Target, a type II toxin-antitoxin system VapC family toxin from Gemmatimonadota: MDKPTVYIETSIVSYLAARPSRDPVTLRNQQLTHEWWNTRRHDYALFTSRAVVDEAAAGDAQTAQARIALLAGVERLPRQQQLSLLADEIYRTLKLPPRVRTDAAHIAFAAAYGVTYLLTWNCKHIANPALRRRLEWACRLRGFSLPVLCTPETLLRE

Starting design, a 90-residue minibinder: MKDLLTKKQKKKLKKFLKKYPGASFSVESSKSPKPNASENDLYLFLTYGKLWVWRLIPMANGKPIEDFDKLAKIAFEDLKKVIKFRKEDN

Predicted structure:
Amino acid sequence: MDKPTVYIETSIVSYLAARPSRDPVTLRNQQLTHEWWNTRRHDYALFTSRAVVDEAAAGDAQTAQARIALLAGVERLPRQQQLSLLADEIYRTLKLPPRVRTDAAHIAFAAAYGVTYLLTWNCKHIANPALRRRLEWACRLRGFSLPVLCTPETLLRE
Amino acid sequence: MKDLLTKKQKKKLKKFLKKYPGASFSVESSKSPKPNASENDLYLFLTYGKLWVWRLIPMANGKPIEDFDKLAKIAFEDLKKVIKFRKEDN
Repeated sequence: MDKPTVYIETSIVSYLAARPSRDPVTLRNQQLTHEWWNTRRHDYALFTSRAVVDEAAAGDAQTAQARIALLAGVERLPRQQQLSLLADEIYRTLKLPPRVRTDAAHIAFAAAYGVTYLLTWNCKHIANPALRRRLEWACRLRGFSLPVLCTPETLLRE
Repeated sequence: MKDLLTKKQKKKLKKFLKKYPGASFSVESSKSPKPNASENDLYLFLTYGKLWVWRLIPMANGKPIEDFDKLAKIAFEDLKKVIKFRKEDN
């Protein structure tokens, strides 16, 4: 039986590498992320992309190094012919602001390779139920299916 | 399902493709190699060598909703983008 696949979006490694937050909600989410990573990740085939690596490399150099180290053992999905077309379709669907262009790239990578789950804490632009139908339509226009957009909390309850 | 395109629509597609020798078109069903396409969806599929693009043909009552000239132009612009991406990736 093949393992289900997970695309590791940047926020996951950011939470793993971050110092414990003083905000109780963020701290709980960090703890859930560590729990999933330490106890569940081996039940899945994990993937990432150049878009995640580039985002993880941004910011403070020491913190960036920790994020990159976490990605070292995660297979990168290569760029493919259809990716830019799909990312553009998704970006148009999400509509401004420009910062969501990277979020569209993450969804495009996962959809283009038929990944089962996109794992993220970005509930505003990625794991957002209000956007799901529009994202499904954008993927369908290009002949792809939207992955299950979820958080570590969701996958732990599985 | 190939017959969902009228003779006039096929002629227009061939006219668009004359500018790119070796390009071809077909209508492909949801049985495409990508998973989870709707079983009733049809796509305009363009190829150029090893490069390809496709675009959903919006349907109502078994007929395309949009003008095929517009759809062909969109698919053609997509093909040009894929060609450009391959050259830059090379």

The target site comprised helical residues Q81, Q82, L85, E89, W137, R140, L141 and R142 and loop residues G143, F144 and S145, with R79 nearby. The binder met it with strands 2 and 3 and helix 2. All structures and binding effects were computed, and none was measured. Mutations were made in the binder, and each design was compared with the baseline, the best design up to that point.

## Design 1

The L56I+F85I variant was predicted to bind far less tightly than the starting baseline. In strand 3, L56 had rested against target W137 and L141 and shared a backbone hydrogen bond with L141; in helix 2, F85 had lain against target Q81. The variant could not be placed reliably. Isoleucine branches close to the backbone and may have fitted poorly at either position despite being hydrophobic.

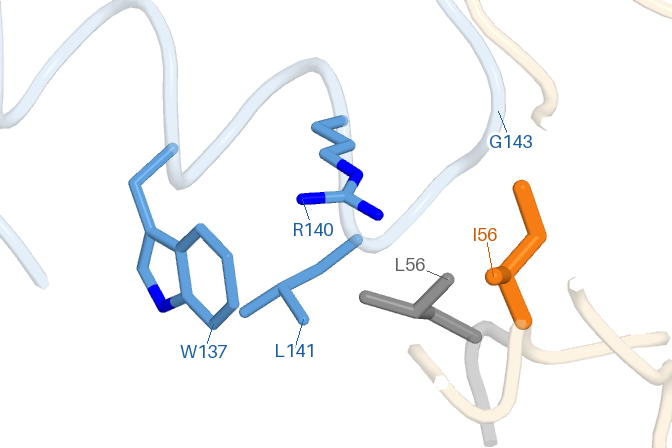
L56I beside target W137, R140, L141 and G143, with the old side chain in gray, the new one in orange and target residues in blue. Throughout, dashed lines are the polar contacts of just the one model drawn; the text follows the consensus of the predictions, so the two can differ.

## Design 2

In the model, A37V+L51E seemed unfavorable to binding. Binder loop residue A37 had only brushed target S145, and strand 3 residue L51 had grazed target Q81. No dependable complex emerged, and such light contacts did not explain the loss.

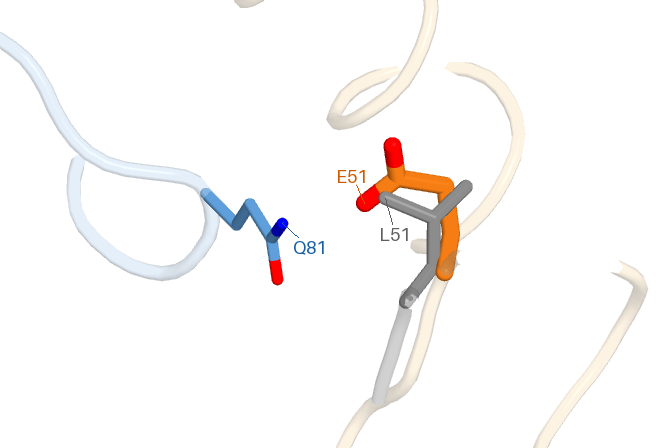
L51E near target Q81, with the variant overlaid on the baseline pose.

## Design 3

With Y43E+V53T, predicted binding worsened greatly. Y43, in strand 2, had hydrogen-bonded to the backbone of target R140 and covered G143, whereas V53, in strand 3, had lightly touched target Q82 and L85. The new binding mode was uncertain. Glycine leaves the backbone accessible to a flat ring, which glutamate probably could not replace, although V53T may also have contributed.

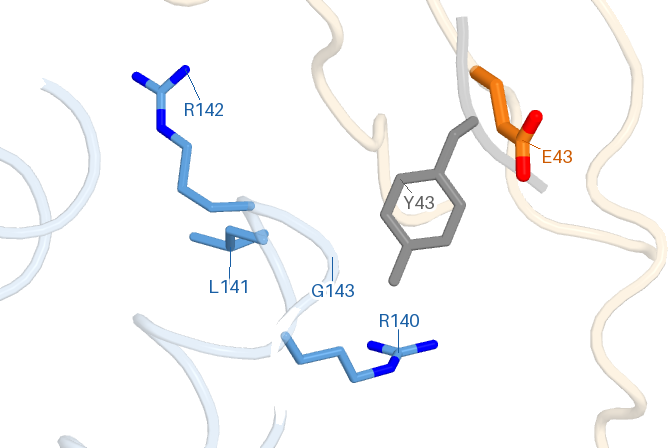
Y43E beside target R140, L141, R142 and G143.

## Design 4

With R86L+D89I present, the binder's hold was expected to loosen sharply. In helix 2, R86 had skimmed target Q81 and D89 had formed a salt bridge with target R79. Two hydrophobic replacements removed that charge pairing, a plausible cost, but the variant's position was too uncertain to assign new contacts.

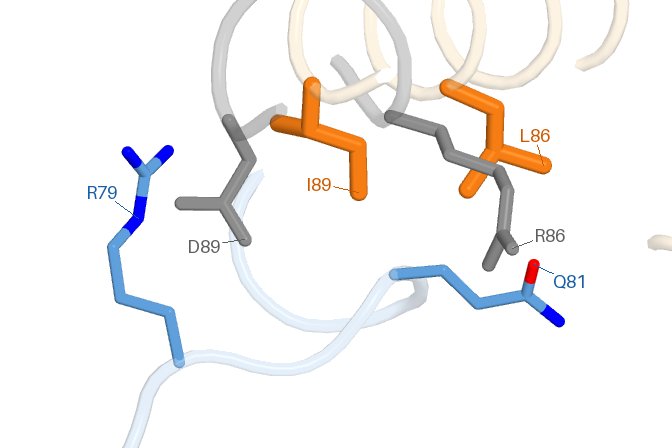
R86L+D89I beside target R79 and Q81.

## Design 5

Introducing K81M+R86I left the baseline as much the better predicted binder. Helix 2 residue K81 had leaned on target L85, while R86 had scarcely reached target Q81. Methionine could in principle preserve lysine's nonpolar contact, so the old contacts offered no clear explanation, and no reliable new ones were obtained.

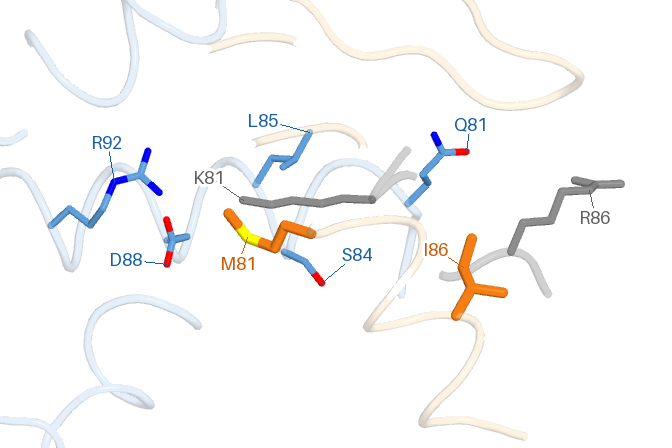
K81M+R86I beside target Q81, S84, L85, D88 and R92.

## Design 6

The W52Q+W54R variant was predicted to bind more tightly and became the baseline. In strand 3, Q52 kept the backbone hydrogen bond to target Q82 but lost the tryptophan's packing against it. R54, like W54, lay against target G143 and hydrogen-bonded to the R142 backbone, and it added a bond to the G143 backbone. Arginine's multiple donors may suit these backbone carbonyls, although neither mutation was tested alone.

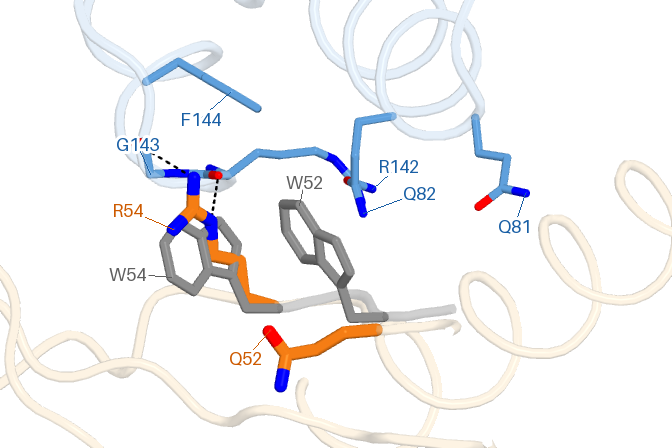
W52Q+W54R beside target Q81, Q82, R142, G143 and F144.

## Design 7

When modelled in the new baseline, S32T+D78N seemed highly unfavorable to binding. Binder loop residue S32 had made no lasting contact, but D78, in helix 2, had packed against target L85 and formed a salt bridge with R142. No trustworthy arrangement resulted. Asparagine has a similar shape but no charge, making the lost salt bridge the likelier cause.

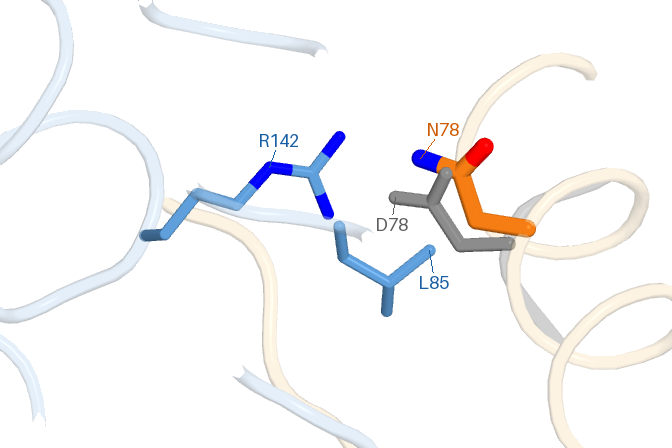
D78N near target L85 and R142, with the variant overlaid on the baseline pose.

## Design 8

Computed binding worsened markedly with Y43D+Q52Y. Aspartate removed the ring that had covered target G143 and the hydroxyl able to reach the R140 backbone. Binder Q52 had held target Q82 through a backbone bond, which tyrosine could in principle retain. The variant had no dependable placement, but together with design 3 it suggested that position 43 tolerated short acidic side chains poorly.

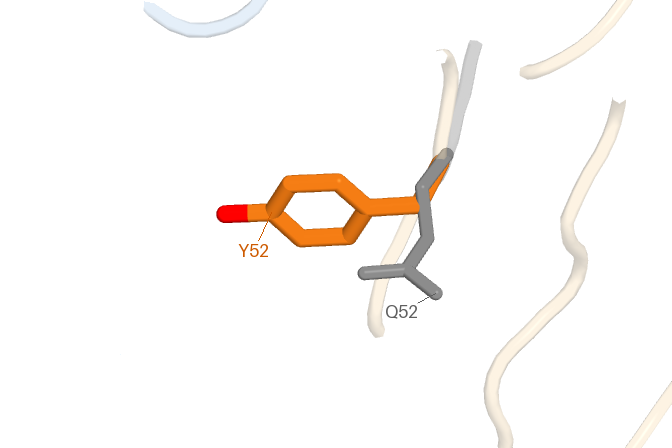
Q52Y, with no target residue close enough to be drawn.

## Design 9

With D41N+L51R in place, the binder's hold was predicted to loosen. In strand 2, the D41 salt bridge to target R140 became a hydrogen bond from N41. R51 packed against target Q81, where L51 had no persistent contact in this baseline, and binder F85 gained contact with target Q80. The added packing may have been too little to repay the lost charge pair.

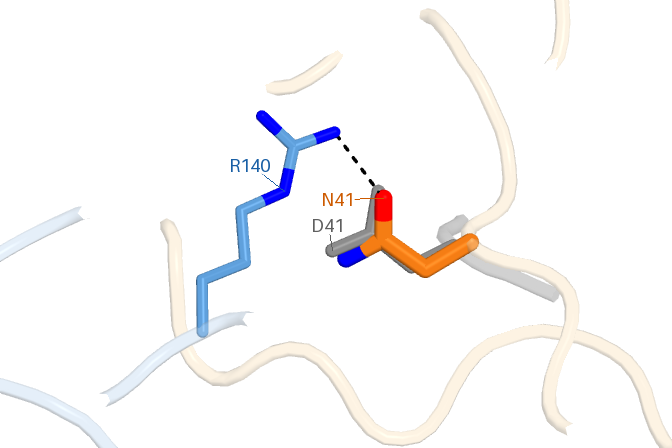
D41N beside target R140.

## Design 10

With F85Q+R86D introduced, the baseline was outperformed in predicted binding and replaced. In helix 2, the packing of F85 against target Q81 gave way to glancing contacts from Q85 to target Q81 and S84, and D86 lost the faint contact that R86 had made with Q81. These contacts did not explain the gain. A less positive binder may have suited the arginine-rich site.

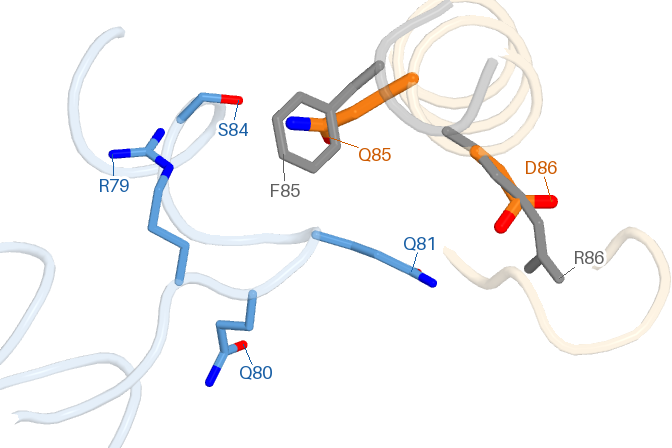
F85Q+R86D beside target R79, Q80, Q81 and S84.

## Design 11

The V53Q+K81G variant was expected to bind much less tightly than the baseline. Binder V53 had grazed target Q82 and L85, and K81 had rested on L85; the new complex was poorly defined. Glycine removed that side chain and may have destabilized helix 2, while glutamine may have supported strand 3 less well than valine.

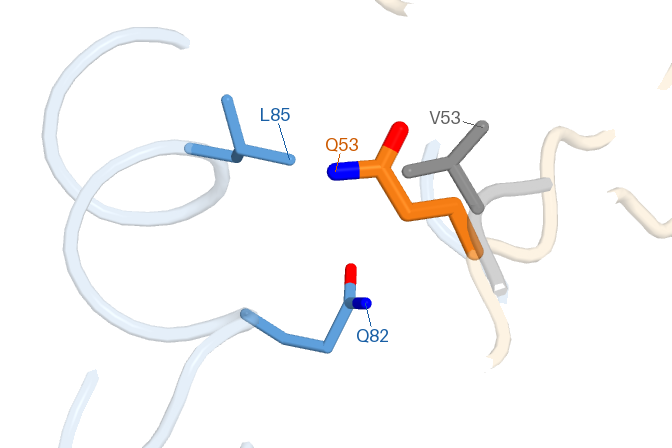
V53Q near target Q82 and L85, with the variant overlaid on the baseline pose.

## Design 12

S30Q+Q52W seemed favorable to modelled binding and was carried forward. In strand 1, Q30 brushed target G143, whereas S30 had made no stable contact. The restored W52 kept the backbone bond to target Q82 and regained its packing there, and binder P33 settled against target R140. The added packing may have helped, which would also point to W54R as the useful mutation in design 6, though S30Q prevented a clean comparison.

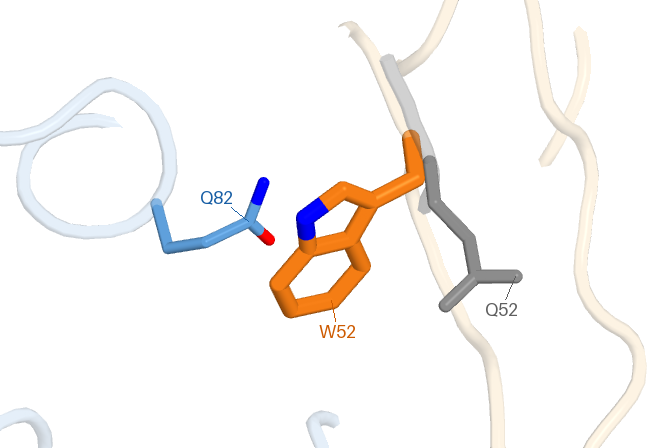
Q52W beside target Q82.

## Design 13

For R54E+L56I, predicted binding was far worse. Binder R54 had both packed against target R142 and G143 and bonded to their backbone, while L56 had engaged target W137 and L141. No reliable geometry was found. Glutamate cannot donate those hydrogen bonds, and L56I had also accompanied the loss in design 1, so either could have been responsible.

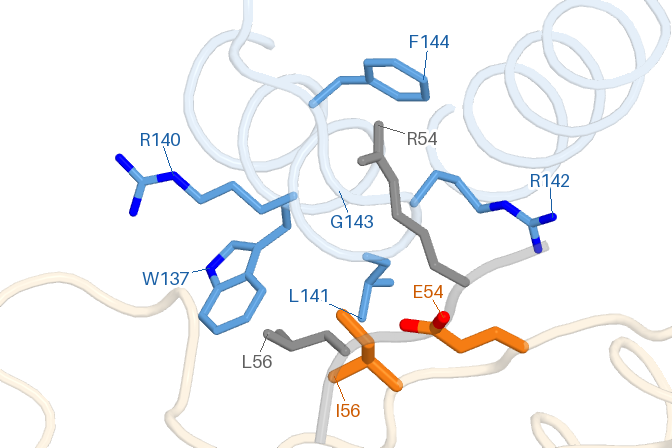
R54E+L56I beside target W137, R140, L141, R142, G143 and F144.

## Design 14

With R55A+L56V present, the computed hold loosened greatly. In strand 3, A55 lost the salt bridge to target E89 and only grazed L141, against which R55 had packed. V56 kept its backbone bond to target L141 but no longer packed against L141 or W137. Binder Y43 also lost its bond to target R140, and R54 its packing on target R142. New contacts, from binder P33 to target F144 and V53 to target L85, apparently could not compensate for the shortened side chains.

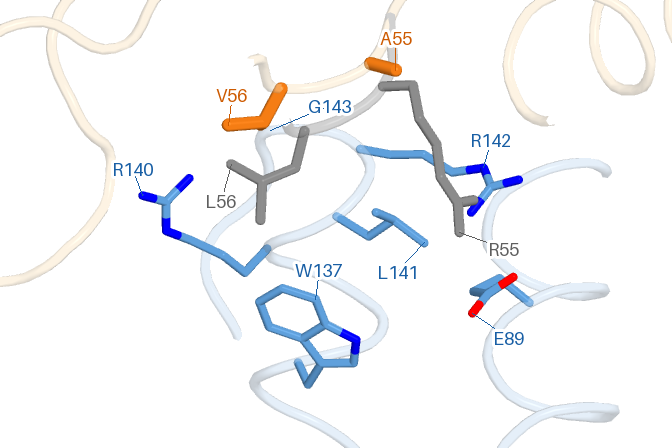
R55A+L56V beside target E89, W137, R140, L141, R142 and G143.

## Design 15

After D41N+R54E, the baseline remained by far the better predicted binder. The mutations removed the charge that paired with target R140 and the donors that reached the backbone of target R142 and G143, and the variant's placement was uncertain. The loss exceeded that in design 9, which shared D41N, suggesting an added cost from R54E, although the baselines differed.

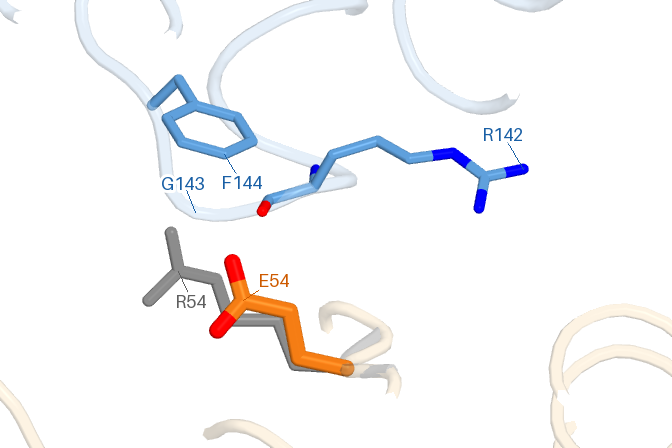
R54E near target R142, G143 and F144, with the variant overlaid on the baseline pose.

## Design 16

The A23S+R54K variant was predicted to bind less tightly than the baseline. Binder loop position 23 made no sustained contact before or after. K54 still lay against target R142 and G143 but lost the hydrogen bonds to their backbone, while binder V53 and P58 gained packing on target L85 and W137, respectively. Positive charge alone therefore seemed insufficient at position 54.

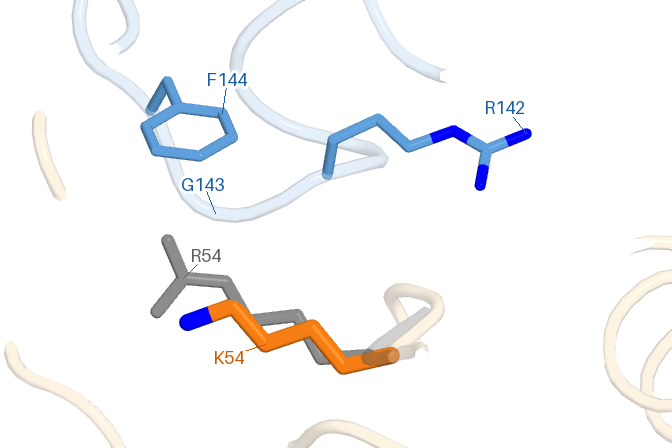
R54K beside target R142, G143 and F144.

## Final design and site preferences

Design 12 was the best overall. It carried S30Q+W54R+F85Q+R86D relative to the start, had a confidently modelled interface and was predicted to bind far better.

Final sequence: MKDLLTKKQKKKLKKFLKKYPGASFSVESQKSPKPNASENDLYLFLTYGKLWVRRLIPMANGKPIEDFDKLAKIAFEDLKKVIKQDKEDN

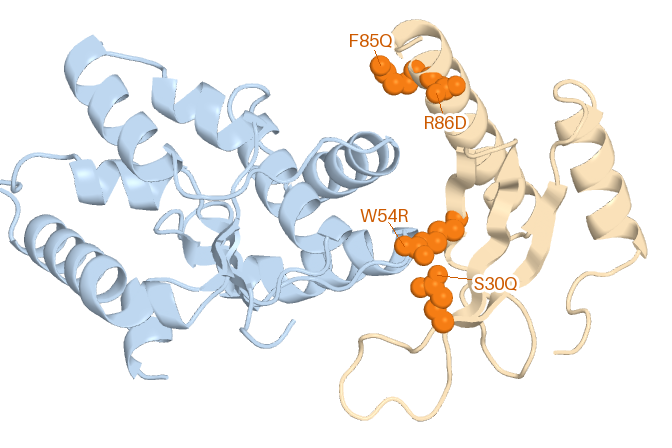
The final complex, with the target in pale blue, the binder in pale orange and side chains that differ from the start as orange spheres.

Because mutations came in pairs, preferences at single positions were inferred. The predictions favored an interface centered on binder strand 3: tryptophan at 52 against target Q82, arginine at 54 donating to the backbone of target R142 and G143, arginine at 55 pairing with target E89, and leucine at 56 reaching target W137 and L141. Around it, they favored tyrosine at 43 over target G143, aspartates at 41 and 78 opposite target R140 and R142, and binder K81 against target L85, alongside the unvaried V82. Near the end of helix 2, polar Q85 and acidic D86 were favored together, with D89 retained.

The predictions argued against neutralizing the binder's aspartates, placing acidic residues at 43 or 54, substituting lysine at 54, truncating 55 or 81, and using beta-branched residues at 56. Extra peripheral packing did not appear to make up for lost salt bridges or hydrogen bonds to the target backbone.